The starting design was an 80-residue minibinder modelled against an NADP-dependent oxidoreductase domain-containing protein from a Gammaproteobacteria bacterium. It laid its second strand along a target strand and its first helix against a target helix.

Target sequence: MPLLGLGTWAAQPGGETRDAVAFALETGYRHIDTAKMYGNEQDVGEAVRQSSIPRQEIFVTTKLWDSDQGYQTAHDAFDRSMDQLGLEYIDLYLIHWPVEKLRNDSWRALNNIKESGRTRSIGVSNFSHKHLQELYSIQIYSL

Starting design: MRERKLAKGWLTLAETRAMMRDIVAAGLRETFVDFLKPREIDGRKRYGVVITLRIDEDVEEPAYRALAARLRERFGLERP

Predicted complex (target, then binder):
Amino acid sequence: MPLLGLGTWAAQPGGETRDAVAFALETGYRHIDTAKMYGNEQDVGEAVRQSSIPRQEIFVTTKLWDSDQGYQTAHDAFDRSMDQLGLEYIDLYLIHWPVEKLRNDSWRALNNIKESGRTRSIGVSNFSHKHLQELYSIQIYSL
Amino acid sequence: MRERKLAKGWLTLAETRAMMRDIVAAGLRETFVDFLKPREIDGRKRYGVVITLRIDEDVEEPAYRALAARLRERFGLERP
């Protein structure tokens, strides 16, 4: 994972997001961080695809939102994120927040998505130590 | 991955770009710039920015503290 990264939460959809990502890549950033919740995955994907930096040198992260958690719903949300990004793969897919009763099913879906090769790594964000201990019972490959 | 916020504030686009260049020029690898949703403040569009240390280990290095202090001074950013 490239250590110098850009979070895209603030960028409005359209030209501002594309310009911000293009500027970051030109300046030397190689990690672009988005999420379904940010509403800008399409513009991030366009900027990455139009960049002169080879795709394999760019690390792209997106995230599963709370309302999409669950086994089948996480699969569906991932497909929608990939459609918006227009990329063949991403580098990291995260559960954005722990959601009660659904986070284990979401984690199972993320493992399947990783095995498909459409994301290179999976992980979690905003999980407590207790939440992490609970995930150990289902064998974590990408934390 | 551990996150430690170093600075935050509300910057114009030009200020944000200058800040990003300063971070790259410092050569500090574990720095992440989050853009927050823009606001209109005093009739001007400003981007919320949060600068974080994002690493897998807890690191307290004088270079990161010095960078944060310079960014806070130059751009009027606040301690988190």

Binder V33 and F35 made backbone hydrogen bonds along the target's G5–A10 stretch, while binder F32 lay across target G5, L6, G7, H31 and D33. From the first helix, binder R17, M20 and R21 gathered around target F23, and binder V24 met target T27 and Y29. On the third strand, binder K45 and Y47 made polar contacts with target E16.

All structures and effects described here were computed, and none was confirmed by experiment. Each variant was built on the incumbent, the best design up to that point, and compared with it. Edits are in the binder and were carried forward only where stated.

The first variant combined R21L, G48K and R54S and, according to the model, left binding essentially unaffected. Leucine at helix position 21 kept the contact with target F23 and also reached T27. On the third strand, position 48 stayed clear of the target, and serine at 54 gave up a glancing contact with target D33.

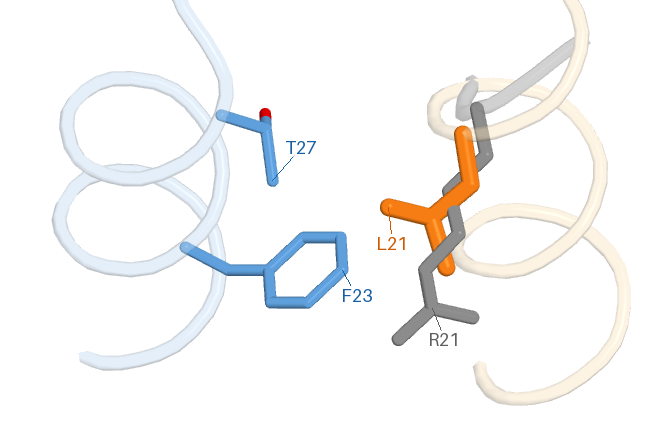
R21L beside target F23 and T27, with the old side chain in gray, the new one in orange and target residues in blue. Each close-up shows one of several predicted models, with close polar atoms joined by dashes; the text goes by what most predictions agree on, which may be fewer bonds.

The R17K variant was predicted to be about as able to bind as the incumbent. Arginine had rested against target F23, and lysine preserves its positive charge, but the variant's pose was too uncertain for contacts to be assigned.

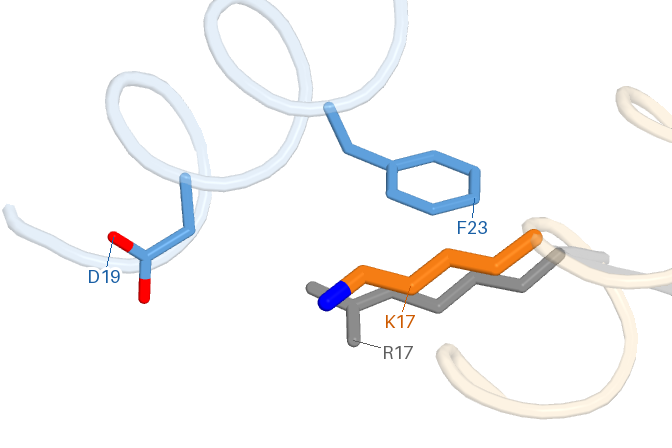
R17K with target D19 and F23.

With K37V, binding was expected to stay level. The lysine, on the second strand, had lain against target W9. This variant could not be placed reliably either, so what the shorter valine touched remained unknown.

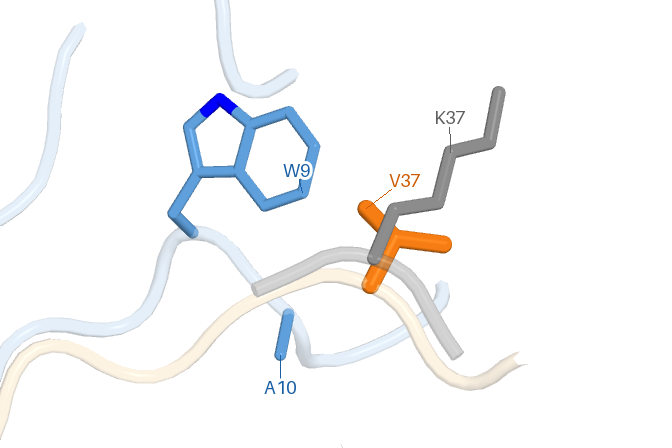
K37V, superimposed on the earlier design's pose, with target W9 and A10.

In the model, K37F made little difference to binding. The aromatic ring contacted target A10, whereas the lysine had contacted W9. Together with the valine result, this suggested that position 37 depended little on charge or size.

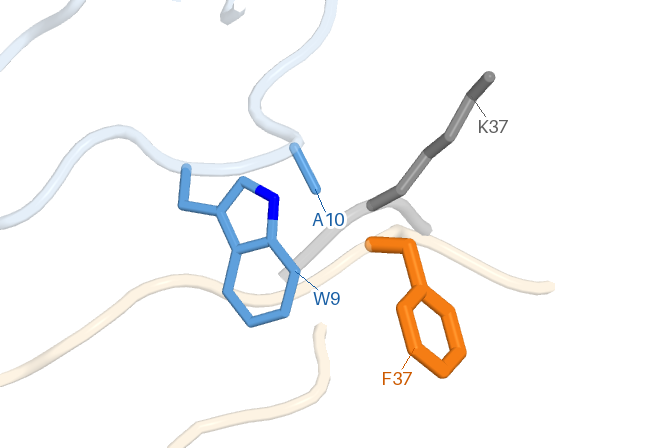
K37F with target W9 and A10.

The F35M variant was predicted to be far better able to bind, and it became the incumbent. Like the phenylalanine, methionine on the second strand touched target L6 and kept a backbone hydrogen bond to G7, although the bond to A10 was not seen in this model. These contacts did not explain so large a gain. A slender, flexible side chain may have fitted between the target's strand and helix more easily than a rigid ring.

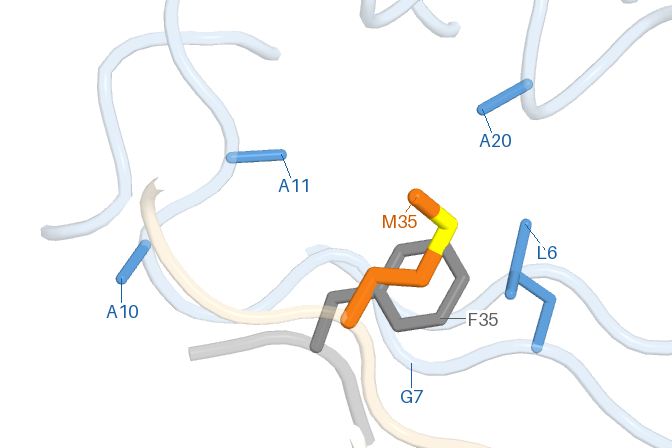
F35M with target L6, G7, A10, A11 and A20.

When R17K was tried on this new background, binding was expected to increase, and the edit was kept. Lysine lay against target F23 as arginine had, while binder L13 and K45 gained side-chain packing with target E16. Since the same edit had been neutral earlier, its benefit may have depended on how the binder sat once M35 was present.

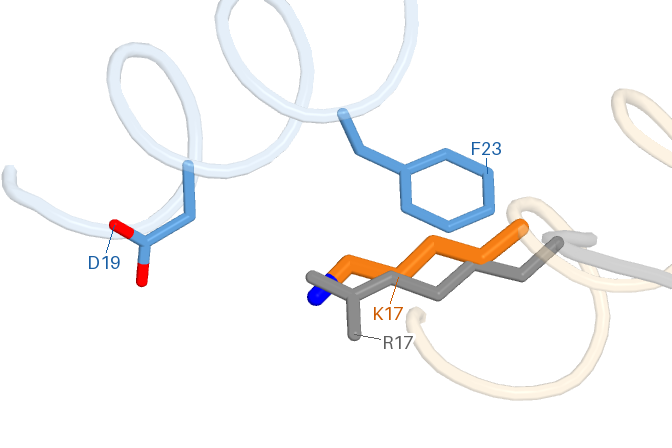
R17K with target D19 and F23.

According to the model, F32W left binding about the same, and it was set aside. Tryptophan covered the same target residues as phenylalanine, namely G5, L6, G7, H31 and D33. The glycines probably left room for either ring. Binder K17 gained a salt bridge to target D19 and binder V33 reached target Y29, without a clear net benefit.

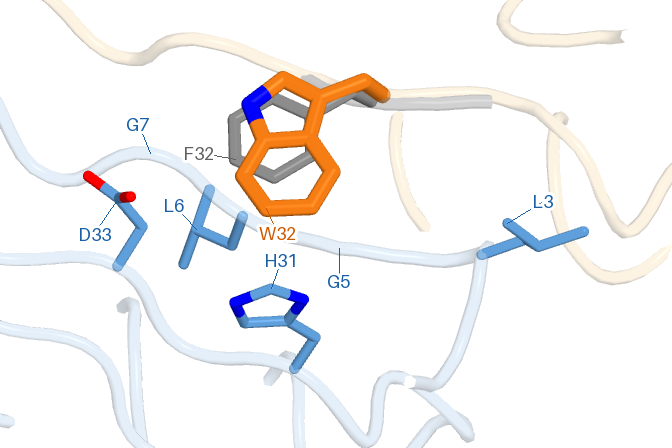
F32W with target L3, G5, L6, G7, H31 and D33.

The V24A variant was predicted to be less able to bind. Valine on the first helix had contacted target T27 and Y29, whereas alanine reached only T27. Binder V33 picked up Y29, but contacts were lost between binder L13 and target E16, binder V33 and target L6, and binder M35 and target A20. In this background, trimming the side chain appeared to loosen the fit more widely.

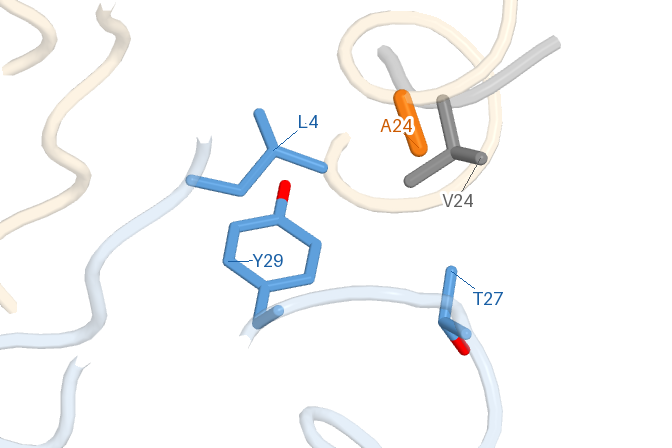
V24A with target L4, T27 and Y29.

With M35L, binding was expected to decrease. In the incumbent, methionine by now reached both target L6 and A20, with backbone hydrogen bonds to G7, W9 and A10. Leucine kept those bonds and L6 but missed A20, and binder L13 and Y47 lost their packing against target E16. Although similarly hydrophobic, the branched leucine may have lacked methionine's reach and flexibility.

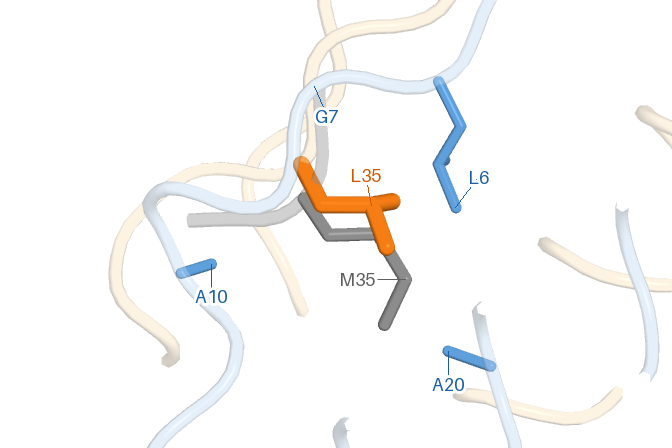
M35L with target L6, G7, A10 and A20.

The next variant joined V24A, T31A and F32W, which together increased modelled binding, and all three were carried forward. Binder A24 only grazed target L4, T27 and Y29. Binder A31 retained the backbone hydrogen bond to target G5, and W32 covered the same patch as phenylalanine. Binder K17 paired with target D19, R29 reached target M1 and V33 reached target Y29, while binder M20 lost target A24 and binder E30 lost target L3. Alone, V24A had been unfavorable and F32W neutral, and T31A had not been tested, so no single edit could be credited.

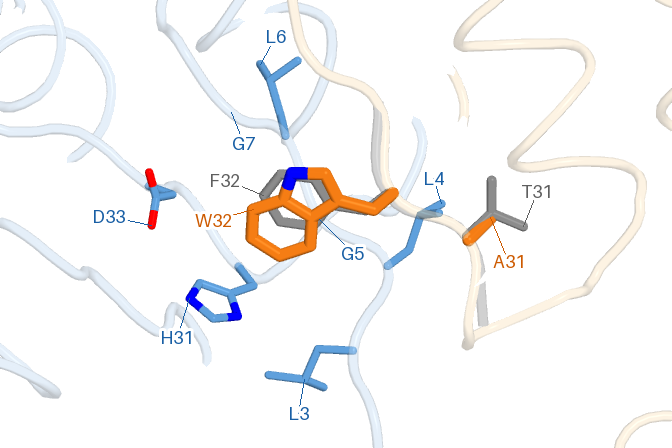
F32W and T31A with target L3 through G7, H31 and D33.

Tried again on this incumbent, M35L was predicted to leave the binder less able to bind. Leucine touched target L6 in place of A20 and lost the backbone hydrogen bond to A10. Binder K45 and Y47 also packed less against target E16. The loss of A20 in both backgrounds supported the idea that methionine's reach toward the target helix mattered.

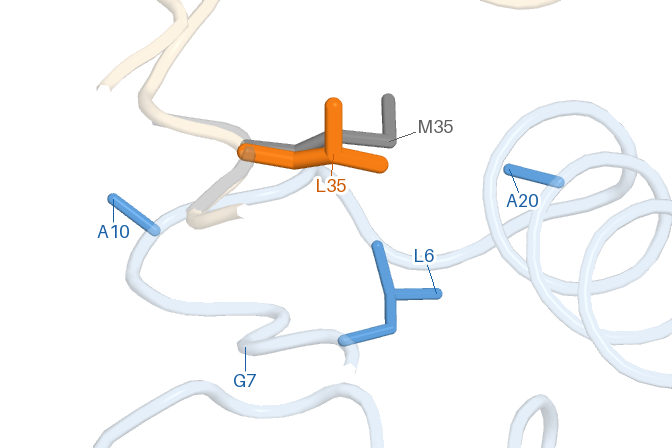
M35L with target L6, G7, A10 and A20.

With L13F, V33K and R54Q combined, binding was expected to fall sharply. Phenylalanine at helix position 13 contacted target D19 and A20 instead of E16. Lysine at 33 preserved the strand's hydrogen bonds but lost valine's contacts with target L6 and Y29, and glutamine at 54 lost arginine's hydrogen bond to the backbone of target L3. The salt bridge from binder K17 to target D19 also disappeared. Placing a charge on a hydrophobic patch was a plausible cause, but the edits were not tested separately.

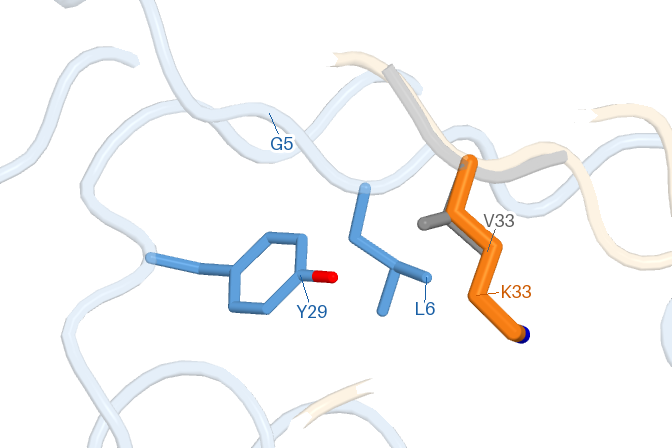
V33K with target G5, L6 and Y29.

According to the model, P38A left binding roughly unaffected. Proline on the second strand had rested against target Q12, whereas alanine only brushed A10. At the strand's other end, binder R29 and A31 gained backbone hydrogen bonds to target L3, but binder M20 lost target L6 and binder W32 lost target G7. The gains and losses may have offset each other.

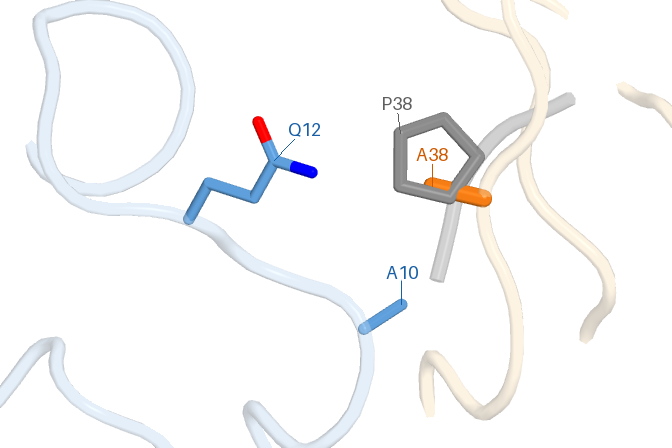
P38A with target A10 and Q12.

The V50E variant was predicted to bind about as well as the incumbent. Neither valine nor glutamate at this third-strand position made a persistent contact with the target, which probably explained why the added charge mattered little.

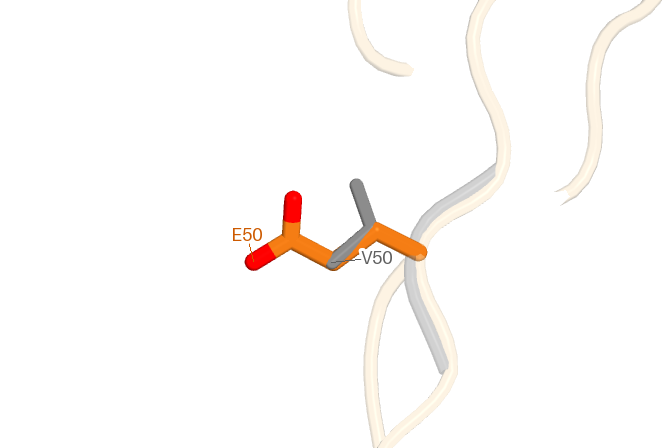
V50E, with no target residue near enough to be drawn.

With I23V, binding was expected to increase, and the variant became the incumbent. Isoleucine on the first helix had lightly touched target L4 and Y29. Valine, smaller by a methylene group, brushed only Y29, and binder M20 lost its contact with target L6. No new contact accounted for the gain, although reduced bulk may have let the helix settle more comfortably.

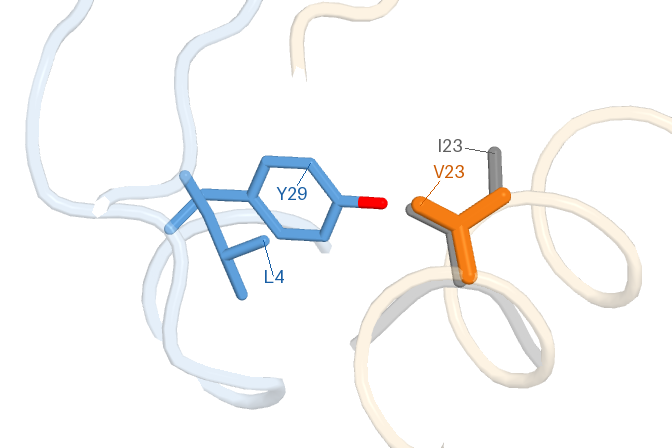
I23V with target L4 and Y29.

In the model, A31Y decreased binding. Alanine on the second strand had made backbone hydrogen bonds to target L3 and G5, whereas tyrosine made only glancing contact with L3, L4 and G5. The large ring probably hindered the close approach needed for strand pairing, which both threonine and alanine had allowed.

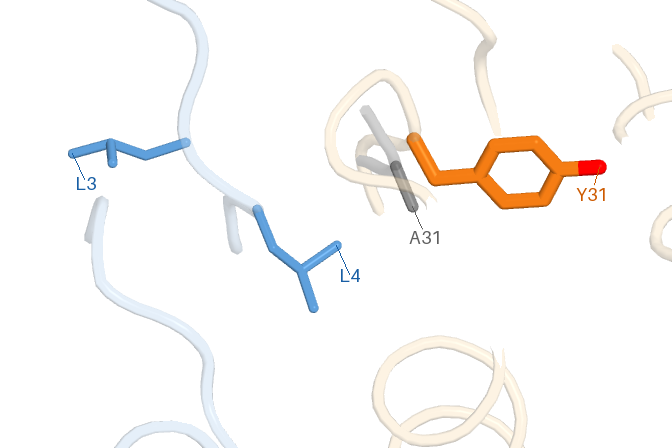
A31Y with target L3 and L4.

The A24V variant, which restored the starting residue, was predicted to be less able to bind. Valine made fuller contact with target T27 and Y29 than alanine had, and binder M20 regained target L6, so the loss was not a matter of missing contacts. Valine had been preferred earlier, suggesting that the intervening edits at binder positions 23, 31 and 32 had changed how much bulk suited this site.

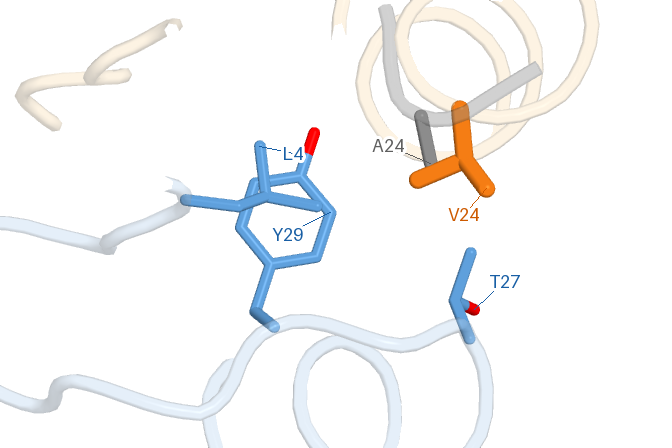
A24V with target L4, T27 and Y29.

With K17T, binding was expected to decrease. Threonine still touched target F23 but, being short and uncharged, could not retain lysine's salt bridge to D19. Binder K45 also lost its salt bridge to target E16, and binder W32 lost target G7. A long, positively charged side chain therefore seemed better suited to this acidic stretch of the target helix.

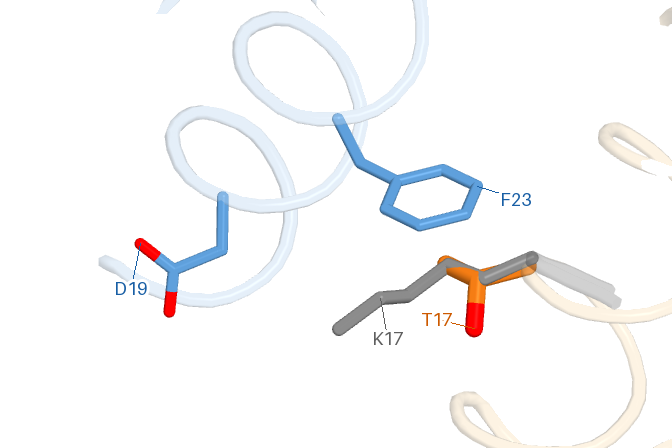
K17T with target D19 and F23.

According to the model, A24N greatly decreased binding. Where alanine had made only light contact, asparagine pressed against target L4 and T27 and formed a hydrogen bond to the T27 backbone. That bond may not have repaid the cost of confining a larger, polar group in a tight and mostly hydrophobic site.

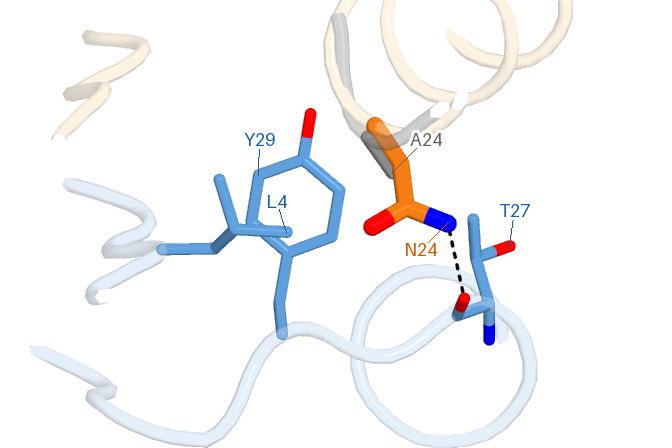
A24N with target L4, T27 and Y29.

The best design overall carried R17K, I23V, V24A, T31A, F32W and F35M. It was predicted to bind far better than the starting design, and its interface was modelled with confidence.

Final design: MRERKLAKGWLTLAETKAMMRDVAAAGLREAWVDMLKPREIDGRKRYGVVITLRIDEDVEEPAYRALAARLRERFGLERP

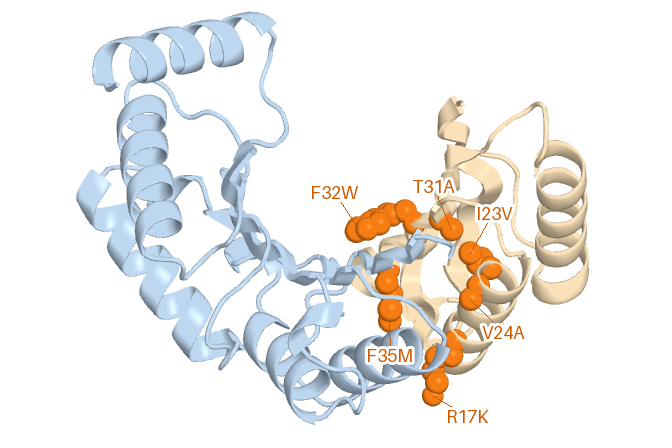
The whole final complex, with the target in pale blue, the binder in pale orange and the side chains that differ from the start as orange spheres.

For this target, the predictions favored a binder strand paired backbone to backbone along target L3–A10. On that strand, they favored a small residue at 31, an aromatic ring at 32 over the target's glycines, and valine at 33 against target L6 and Y29. Methionine at 35, reaching target A20, gave the clearest single gain and was preferred to both phenylalanine and leucine.

On the binder helix, lysine at 17 was favored beside target D19 and F23, with binder M20 and R21 also covering F23. Compact hydrophobic residues suited positions 23 and 24, although alanine was preferred at 24 only after other edits. Binder L13, K45 and Y47 surrounded target E16, while positions 37, 38 and 50 tolerated the edits tried. The predictions argued against a large ring at 31, a polar amide at 24, loss of the positive charge at 17 and, less certainly, a charged side chain at 33.